The target is a bacterial four helix bundle protein.

Target sequence: MKGFRGLKVWQEGKELAVEIYKITQKGAFYRDFSLKDQIRRSGVSFPSNIAEGDERETNREAVRFFYMAKGSLAELQTQLEIAFEIGYIDEATFRQLDEKCASLGKKLGSLIKYRSKGNGRKERGNG

Starting binder sequence: SSSSSSSSSSSSSEQALELFEQLFDEVMEIKEEFRRRNPDPDAASPEDLRRFQEELDAAFRRVNMAEPPDQ

All the structures here are computed predictions, and each outcome is calculated from the modelled interface rather than measured.

## Design 1: K31E

By the model's reckoning, the K31E variant is a far weaker binder than the starting sequence, our first baseline. Lys31, on the binder's first helix, forms a salt bridge with target Glu52 and hydrogen bonds to Ser48 and Asn49. Glutamate keeps the bond to Ser48 but loses Asn49 and puts a negative charge beside Glu52. Trading attraction for repulsion is the likely problem, though binder Ala16 and Leu19 also lose contact with target Tyr21. Lys31 stays.

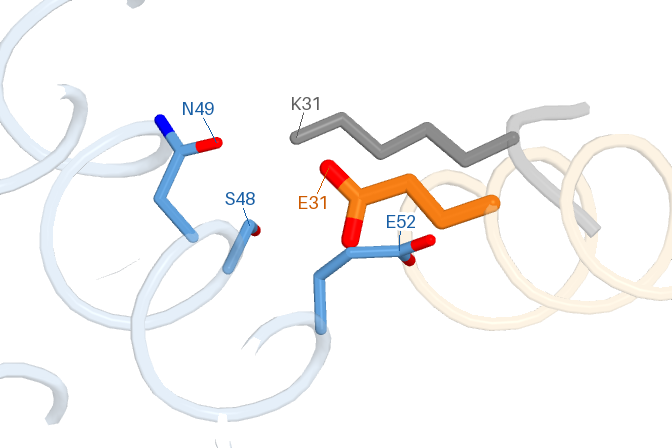
K31E beside target Ser48, Asn49 and Glu52, with the old side chain in gray, the new one in orange and target residues in blue. Dashes in these pictures mark polar contacts in a single prediction; the description keeps to bonds found in a majority of the models.

## Design 2: E67D

Here's what E67D does to this binder: it leaves predicted affinity about the same. Glu67, in the loop after the second helix, lies against target Tyr30 and pairs with Arg40. Aspartate has the same charge but is one carbon shorter, and it gives up the salt bridge and only grazes Tyr30. That suggests these loop contacts contribute little. The baseline keeps Glu67.

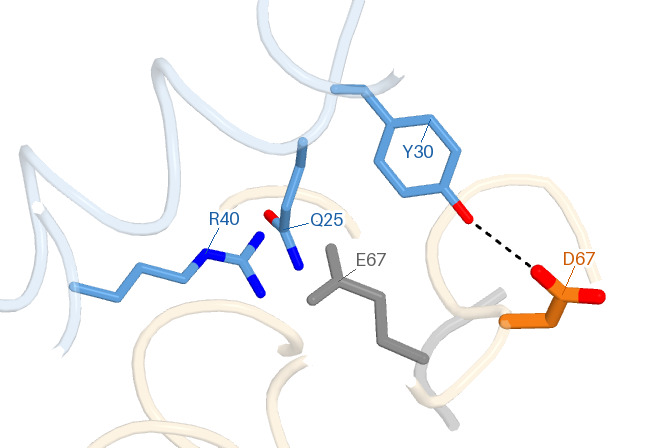
E67D with target Gln25, Tyr30 and Arg40.

## Design 3: P41Y

The binder is modified through P41Y, and its computed affinity holds steady. Pro41, in the loop between the helices, has no consistent partner on the target. Tyrosine rests against target Arg64 and Phe65, and its backbone hydrogen bonds to Glu61. Other contacts come and go, and among the losses is the salt bridge from binder Lys31 to target Glu52. Gains and losses may simply cancel, and the substitution is not kept.

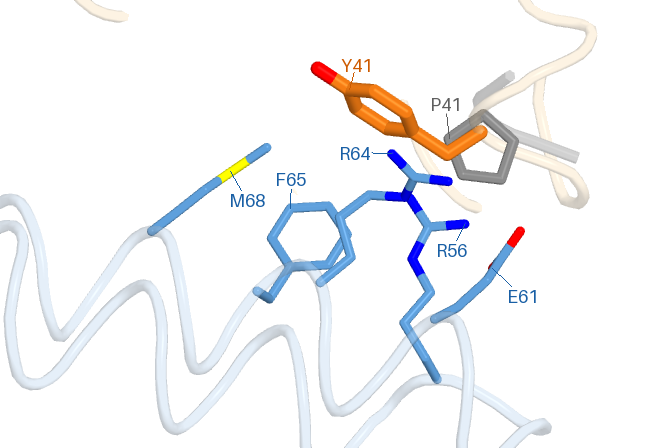
P41Y, with the old binder laid onto the new pose, near target Glu61, Arg64 and Phe65.

## Design 4: F60W

When F60W is introduced into the baseline, predicted binding is weakened. Phe60, on the second helix, sits against target Arg41 and Val44, and tryptophan touches the same residues. The only contact lost is elsewhere, between binder Met65 and target Phe33, so the contacts offer little explanation. Perhaps the larger indole fits less comfortably in a space that suits a phenyl ring. Phe60 is retained.

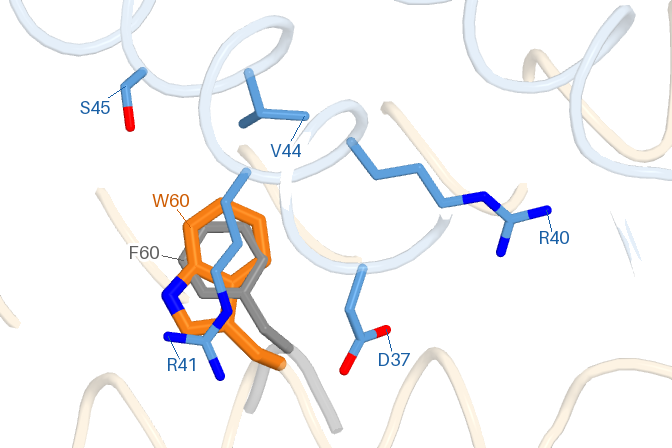
F60W among target Asp37, Arg40, Arg41, Val44 and Ser45.

## Design 5: L17H

With L17H, binding holds steady, according to the model. Leu17, on the first helix, only brushes target Lys14 and Val18. Histidine makes fuller contact with Lys14, and binder Ser13 picks up a hydrogen bond to target Lys22. Neither brings a clear benefit, as one might expect at the rim of an interface, where water competes for polar groups. The baseline is unchanged.

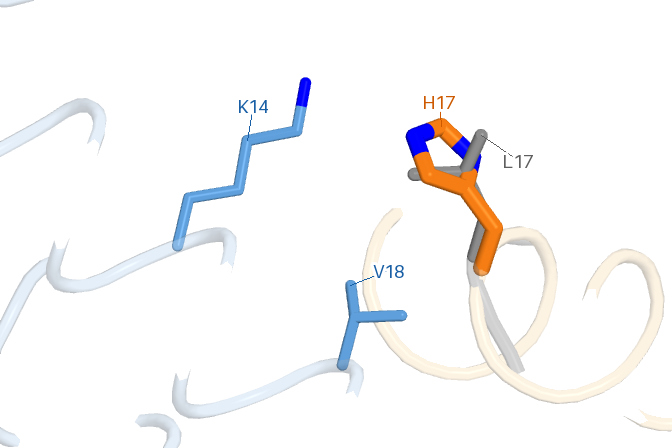
L17H next to target Lys14 and Val18.

## Design 6: N64Y

The model rates the N64Y variant about as good a binder as the baseline. Asn64, on the second helix, hydrogen bonds to target Tyr21, Asp37 and Arg40. Tyrosine instead lays its ring against Tyr21, Arg40 and Val44, with a backbone hydrogen bond to Arg40. The added surface contact, along with a few new contacts on the binder's first helix, plausibly makes up for the lost polar bonds. Asn64 stays.

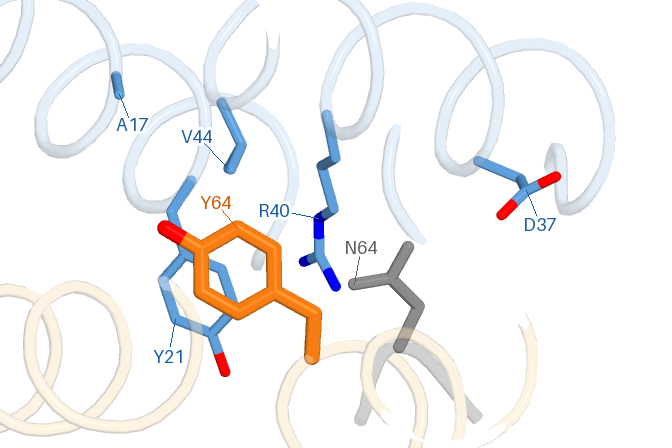
N64Y surrounded by target Tyr21, Asp37, Arg40 and Val44.

## Design 7: P68W

What P68W does to this binder is lower its predicted affinity. Pro68, in the C-terminal tail, makes only glancing contact with target Tyr30, and tryptophan finds no stable contact at all. Farther off, binder Arg35 no longer rests on target Arg56. These small changes do not really explain the result, although proline's rigidity may help organize the tail. The baseline keeps Pro68.

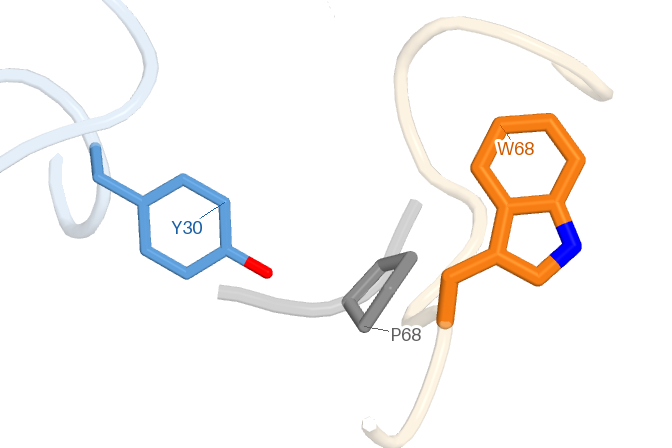
P68W shown with target Tyr30.

## Design 8: F20Y

The binder is altered by F20Y, and its predicted affinity falls sharply. Phe20, on the first helix, nestles among target Lys14, Ala17, Val18, Val44 and Pro47, a largely nonpolar pocket. With tyrosine the model cannot place the binder reliably, so the new contacts are unknown. A reasonable inference is that the pocket has neither room nor a hydrogen bonding partner for the added hydroxyl. Phe20 remains.

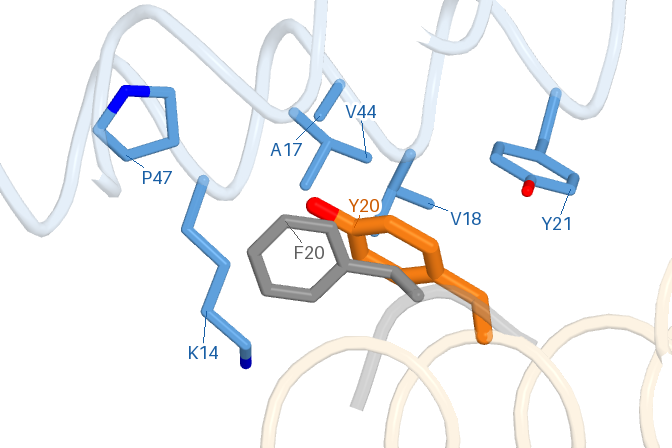
F20Y with target Lys14, Ala17, Val18, Val44 and Pro47.

## Design 9: P69Y

When P69Y goes into the baseline, modelled binding is left essentially unchanged. Pro69, in the tail, just skims target Tyr30. The new tyrosine settles against that residue and adds a backbone hydrogen bond to it, while binder Ser13 comes to touch target Lys22. So near the end of the chain, the cost of ordering a mobile segment may offset what the contacts provide. The substitution is not carried forward.

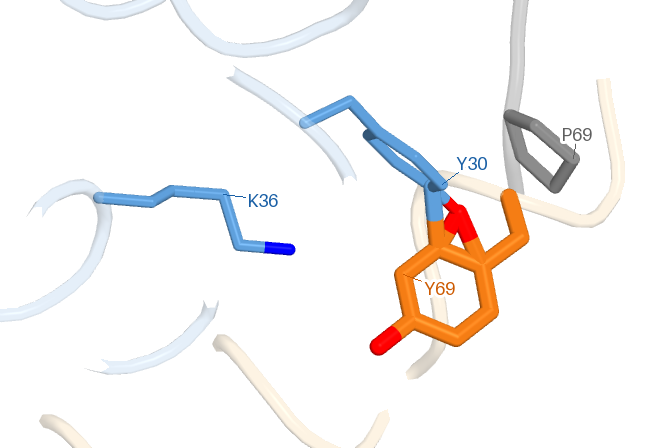
P69Y near target Tyr30 and Lys36.

## Design 10: M28N

With M28N, binding drops steeply in the model. Met28 extends from the first helix to cover target Ser48 and Ala51, small residues that a long, flexible, nonpolar side chain can lie across. Asparagine is shorter and polar, and it makes no lasting contact with the target. Losing that cover probably accounts for the drop, which a new hydrogen bond from binder Ser13 to target Lys22 does not rescue. Met28 stays.

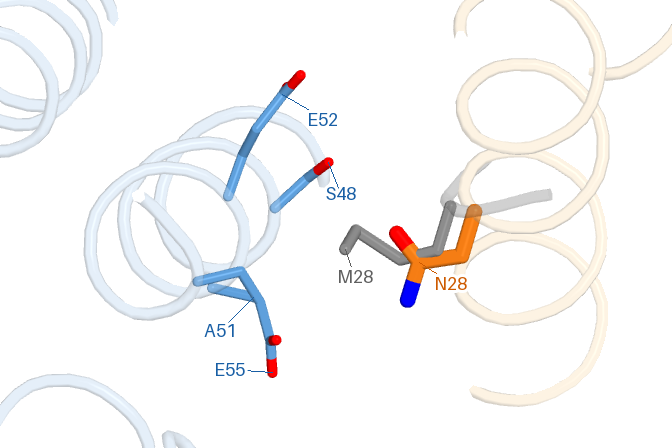
M28N opposite target Ser48, Ala51, Glu52 and Glu55.

## Design 11: Q15L

By the model's estimate, the Q15L variant binds about as well as the baseline. Gln15, early in the first helix, hydrogen bonds to target Gln25. Leucine replaces that bond with simple van der Waals contact, and binder Met65 separates from target Phe33. A bond between two glutamines at the edge of the site is probably worth little, since water can serve either one. The baseline keeps Gln15.

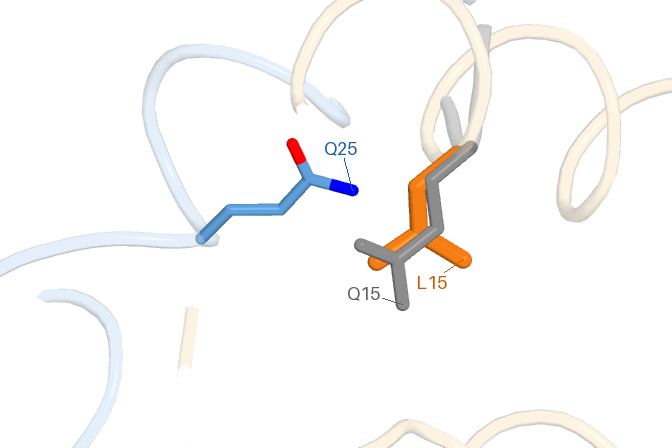
Q15L beside target Gln25.

## Design 12: M65Y

Here's the effect of M65Y: computed affinity stays about where it was. Met65, late in the second helix, touches target Phe33. Tyrosine preserves that contact and also reaches Asp37, without any clear gain. This patch appears peripheral, accepting either a flexible thioether or an aromatic ring. Met65 is left in place.

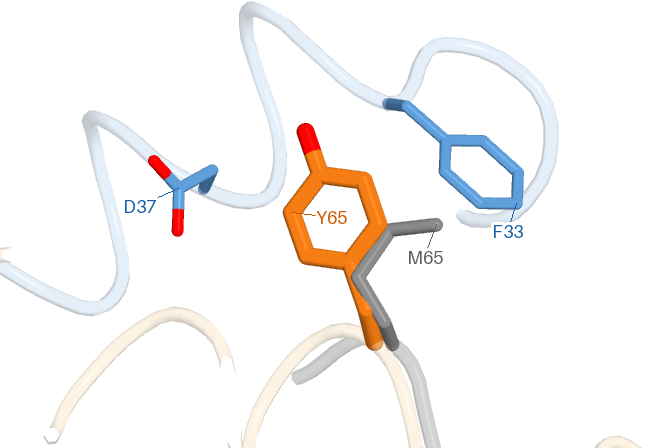
M65Y with target Phe33 and Asp37.

## Design 13: V27I

The binder is changed through V27I, and its expected affinity holds level. Val27, on the first helix, is only just within reach of target Ser48, and the same is true of isoleucine. Both are branched and nonpolar, and the extra carbon makes no new contact, which fits the neutral result. The baseline is unchanged.

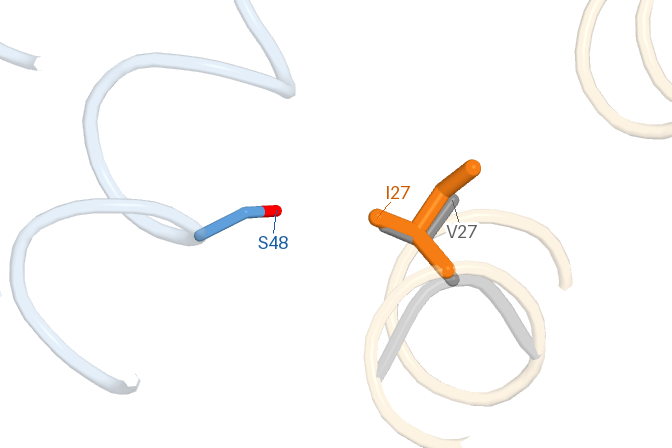
V27I near target Ser48.

## Design 14: L17Q

Introducing L17Q into the baseline leaves predicted binding much the same. Where leucine lightly touches target Lys14 and Val18, glutamine leans more fully on Val18, and binder Asp25 gains a salt bridge to target Arg5. Leucine, histidine and glutamine now all fare alike at this first-helix position, suggesting that the target asks little of it. Leu17 stays.

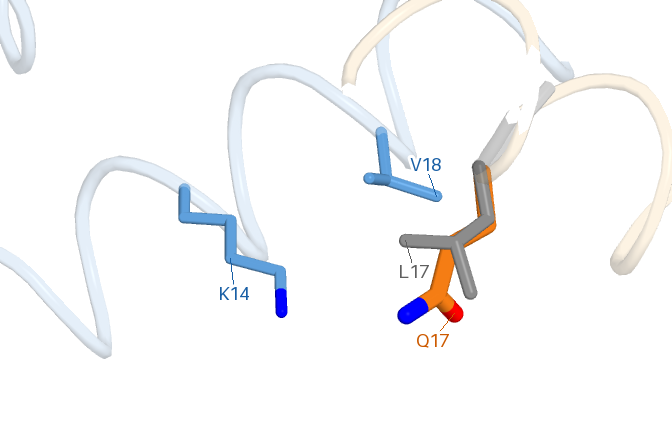
L17Q next to target Lys14 and Val18.

## Design 15: K31R

With K31R, binding to the target rises, according to the model. Like lysine, arginine at this first-helix position forms a salt bridge with target Glu52 and a hydrogen bond to Asn49. It gives up the hydrogen bond to Ser48 but lies against both Ser48 and Asn49, and binder Ser13 gains a hydrogen bond to target Lys22. The broad guanidinium group probably fits this polar surface better while preserving the charge that K31E reversed. This design becomes the baseline.

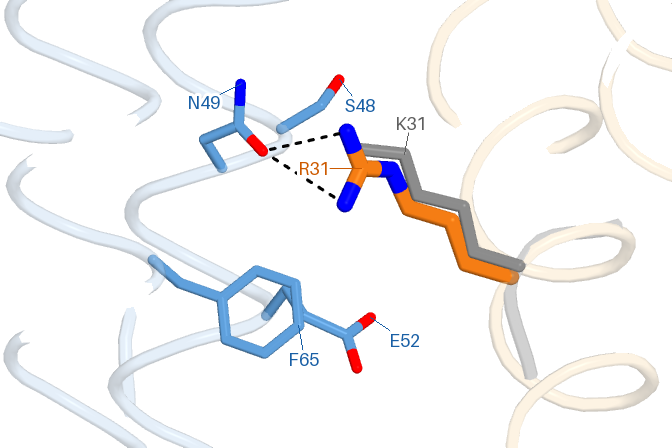
K31R among target Ser48, Asn49, Glu52 and Phe65.

## Design 16: E32R

By the model's reckoning, the E32R variant is a stronger binder than the new baseline. Glu32, next to Arg31 on the first helix, has no persistent contact with the target, whereas arginine reaches target Glu55 and forms a salt bridge. No other contact changes. The gain likely comes from that pairing, perhaps helped by removing a negative charge near an acidic stretch of the target. The baseline now carries both K31R and E32R.

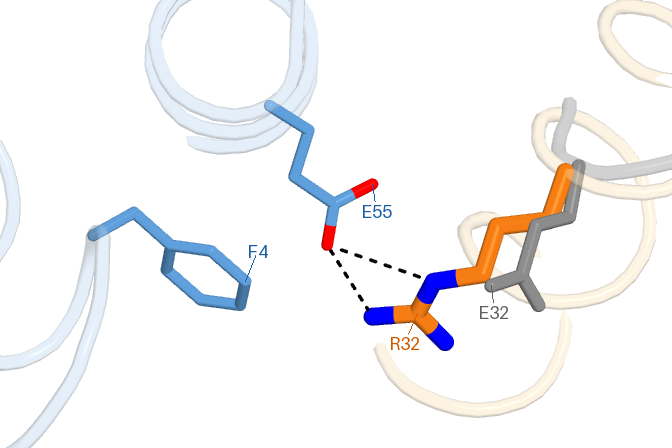
E32R with target Phe4 and Glu55.

## Design 17: F20Y

Here's what F20Y does to the binder with both arginines in place: it greatly lowers predicted affinity. This time the model does place the tyrosine, against the same target residues as phenylalanine: Lys14, Ala17, Val18, Val44 and Pro47. Binder Phe24 also gains contact with target Pro47, so lost contacts cannot be the explanation. As before, the likely cost is burying a hydroxyl in a snug, nonpolar pocket. Phe20 is retained.

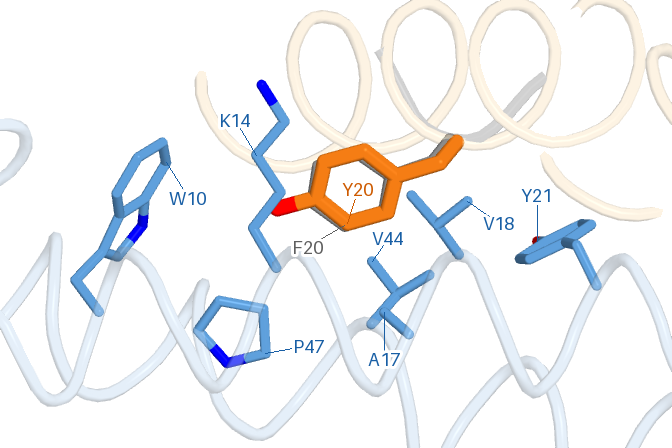
F20Y amid target Trp10, Lys14, Ala17, Val18, Tyr21, Val44 and Pro47.

## Design 18: Q15R

The binder is modified through Q15R, and its modelled affinity scarcely moves. In the current baseline, Gln15 on the first helix only grazes target Gln25, and arginine does no more. An unfavorable approach between binder Arg61 and target Arg41 disappears, with no evident benefit. Unlike Arg32, this arginine finds no acidic partner, which may be why it adds nothing. Gln15 stays.

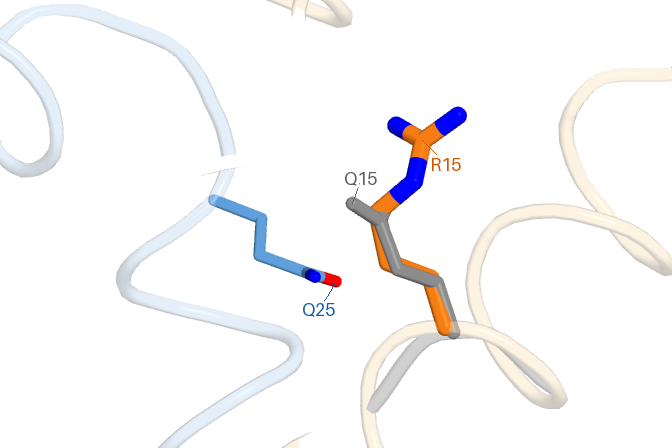
Q15R beside target Gln25.

## Design 19: R31Y

When R31Y is introduced into the baseline, computed binding is weakened. Tyrosine still reaches from the first helix to touch target Ser48 and Glu52 and to hydrogen bond with Asn49, but it cannot form arginine's salt bridge to Glu52. Binder Arg32 also loses its bridge to target Glu55, and binder Asn64 no longer rests against target Arg40. Taken with the lysine and glutamate results, this suggests that position 31 needs positive charge as well as reach. Arg31 is kept.

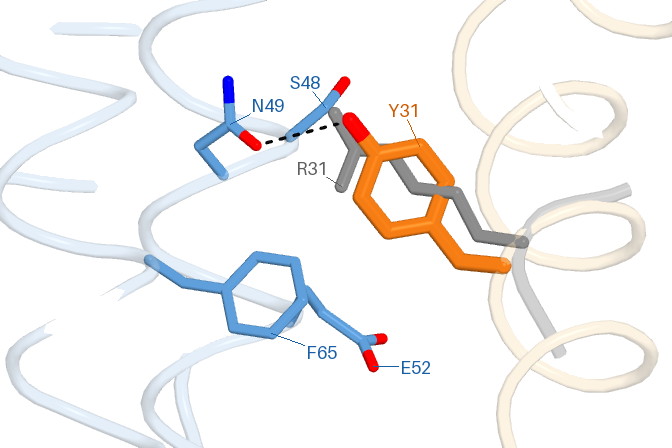
R31Y among target Ser48, Asn49, Glu52 and Phe65.

## What this target wants from a binder

The best design overall is Design 16, which carries K31R and E32R. It is predicted to bind better than the starting sequence, and its interface is modelled with confidence.

Final binder sequence: SSSSSSSSSSSSSEQALELFEQLFDEVMEIRREFRRRNPDPDAASPEDLRRFQEELDAAFRRVNMAEPPDQ

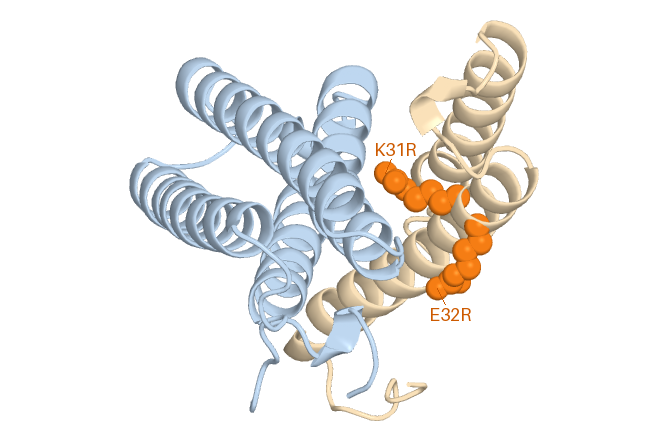
The whole final complex, with the target in pale blue, the binder in pale orange and the side chains introduced by K31R and E32R as orange spheres.

The predictions favor a nonpolar face on the binder's first helix, with phenylalanine at position 20 in the pocket around target Ala17, Val18, Val44 and Pro47, and a long nonpolar side chain such as methionine at 28 over target Ser48 and Ala51. Binder Leu23 and Phe24 belong to the same face, though neither was varied. On the second helix, phenylalanine is preferred to tryptophan at 60.

Beside that face, the predictions favor positive charge, with arginine at binder positions 31 and 32 to meet target Glu52 and Glu55. Binder positions 15, 17, 27, 41, 64, 65, 67 and 69 tolerate the substitutions tried, but extra contacts there bring no clear computed gain.

The changes the model most strongly disfavors are a hydroxyl on the ring at 20, a short polar side chain at 28 and a negative charge at 31. Tyrosine at 31 and tryptophan at 60 or 68 carry smaller predicted costs and are also best avoided.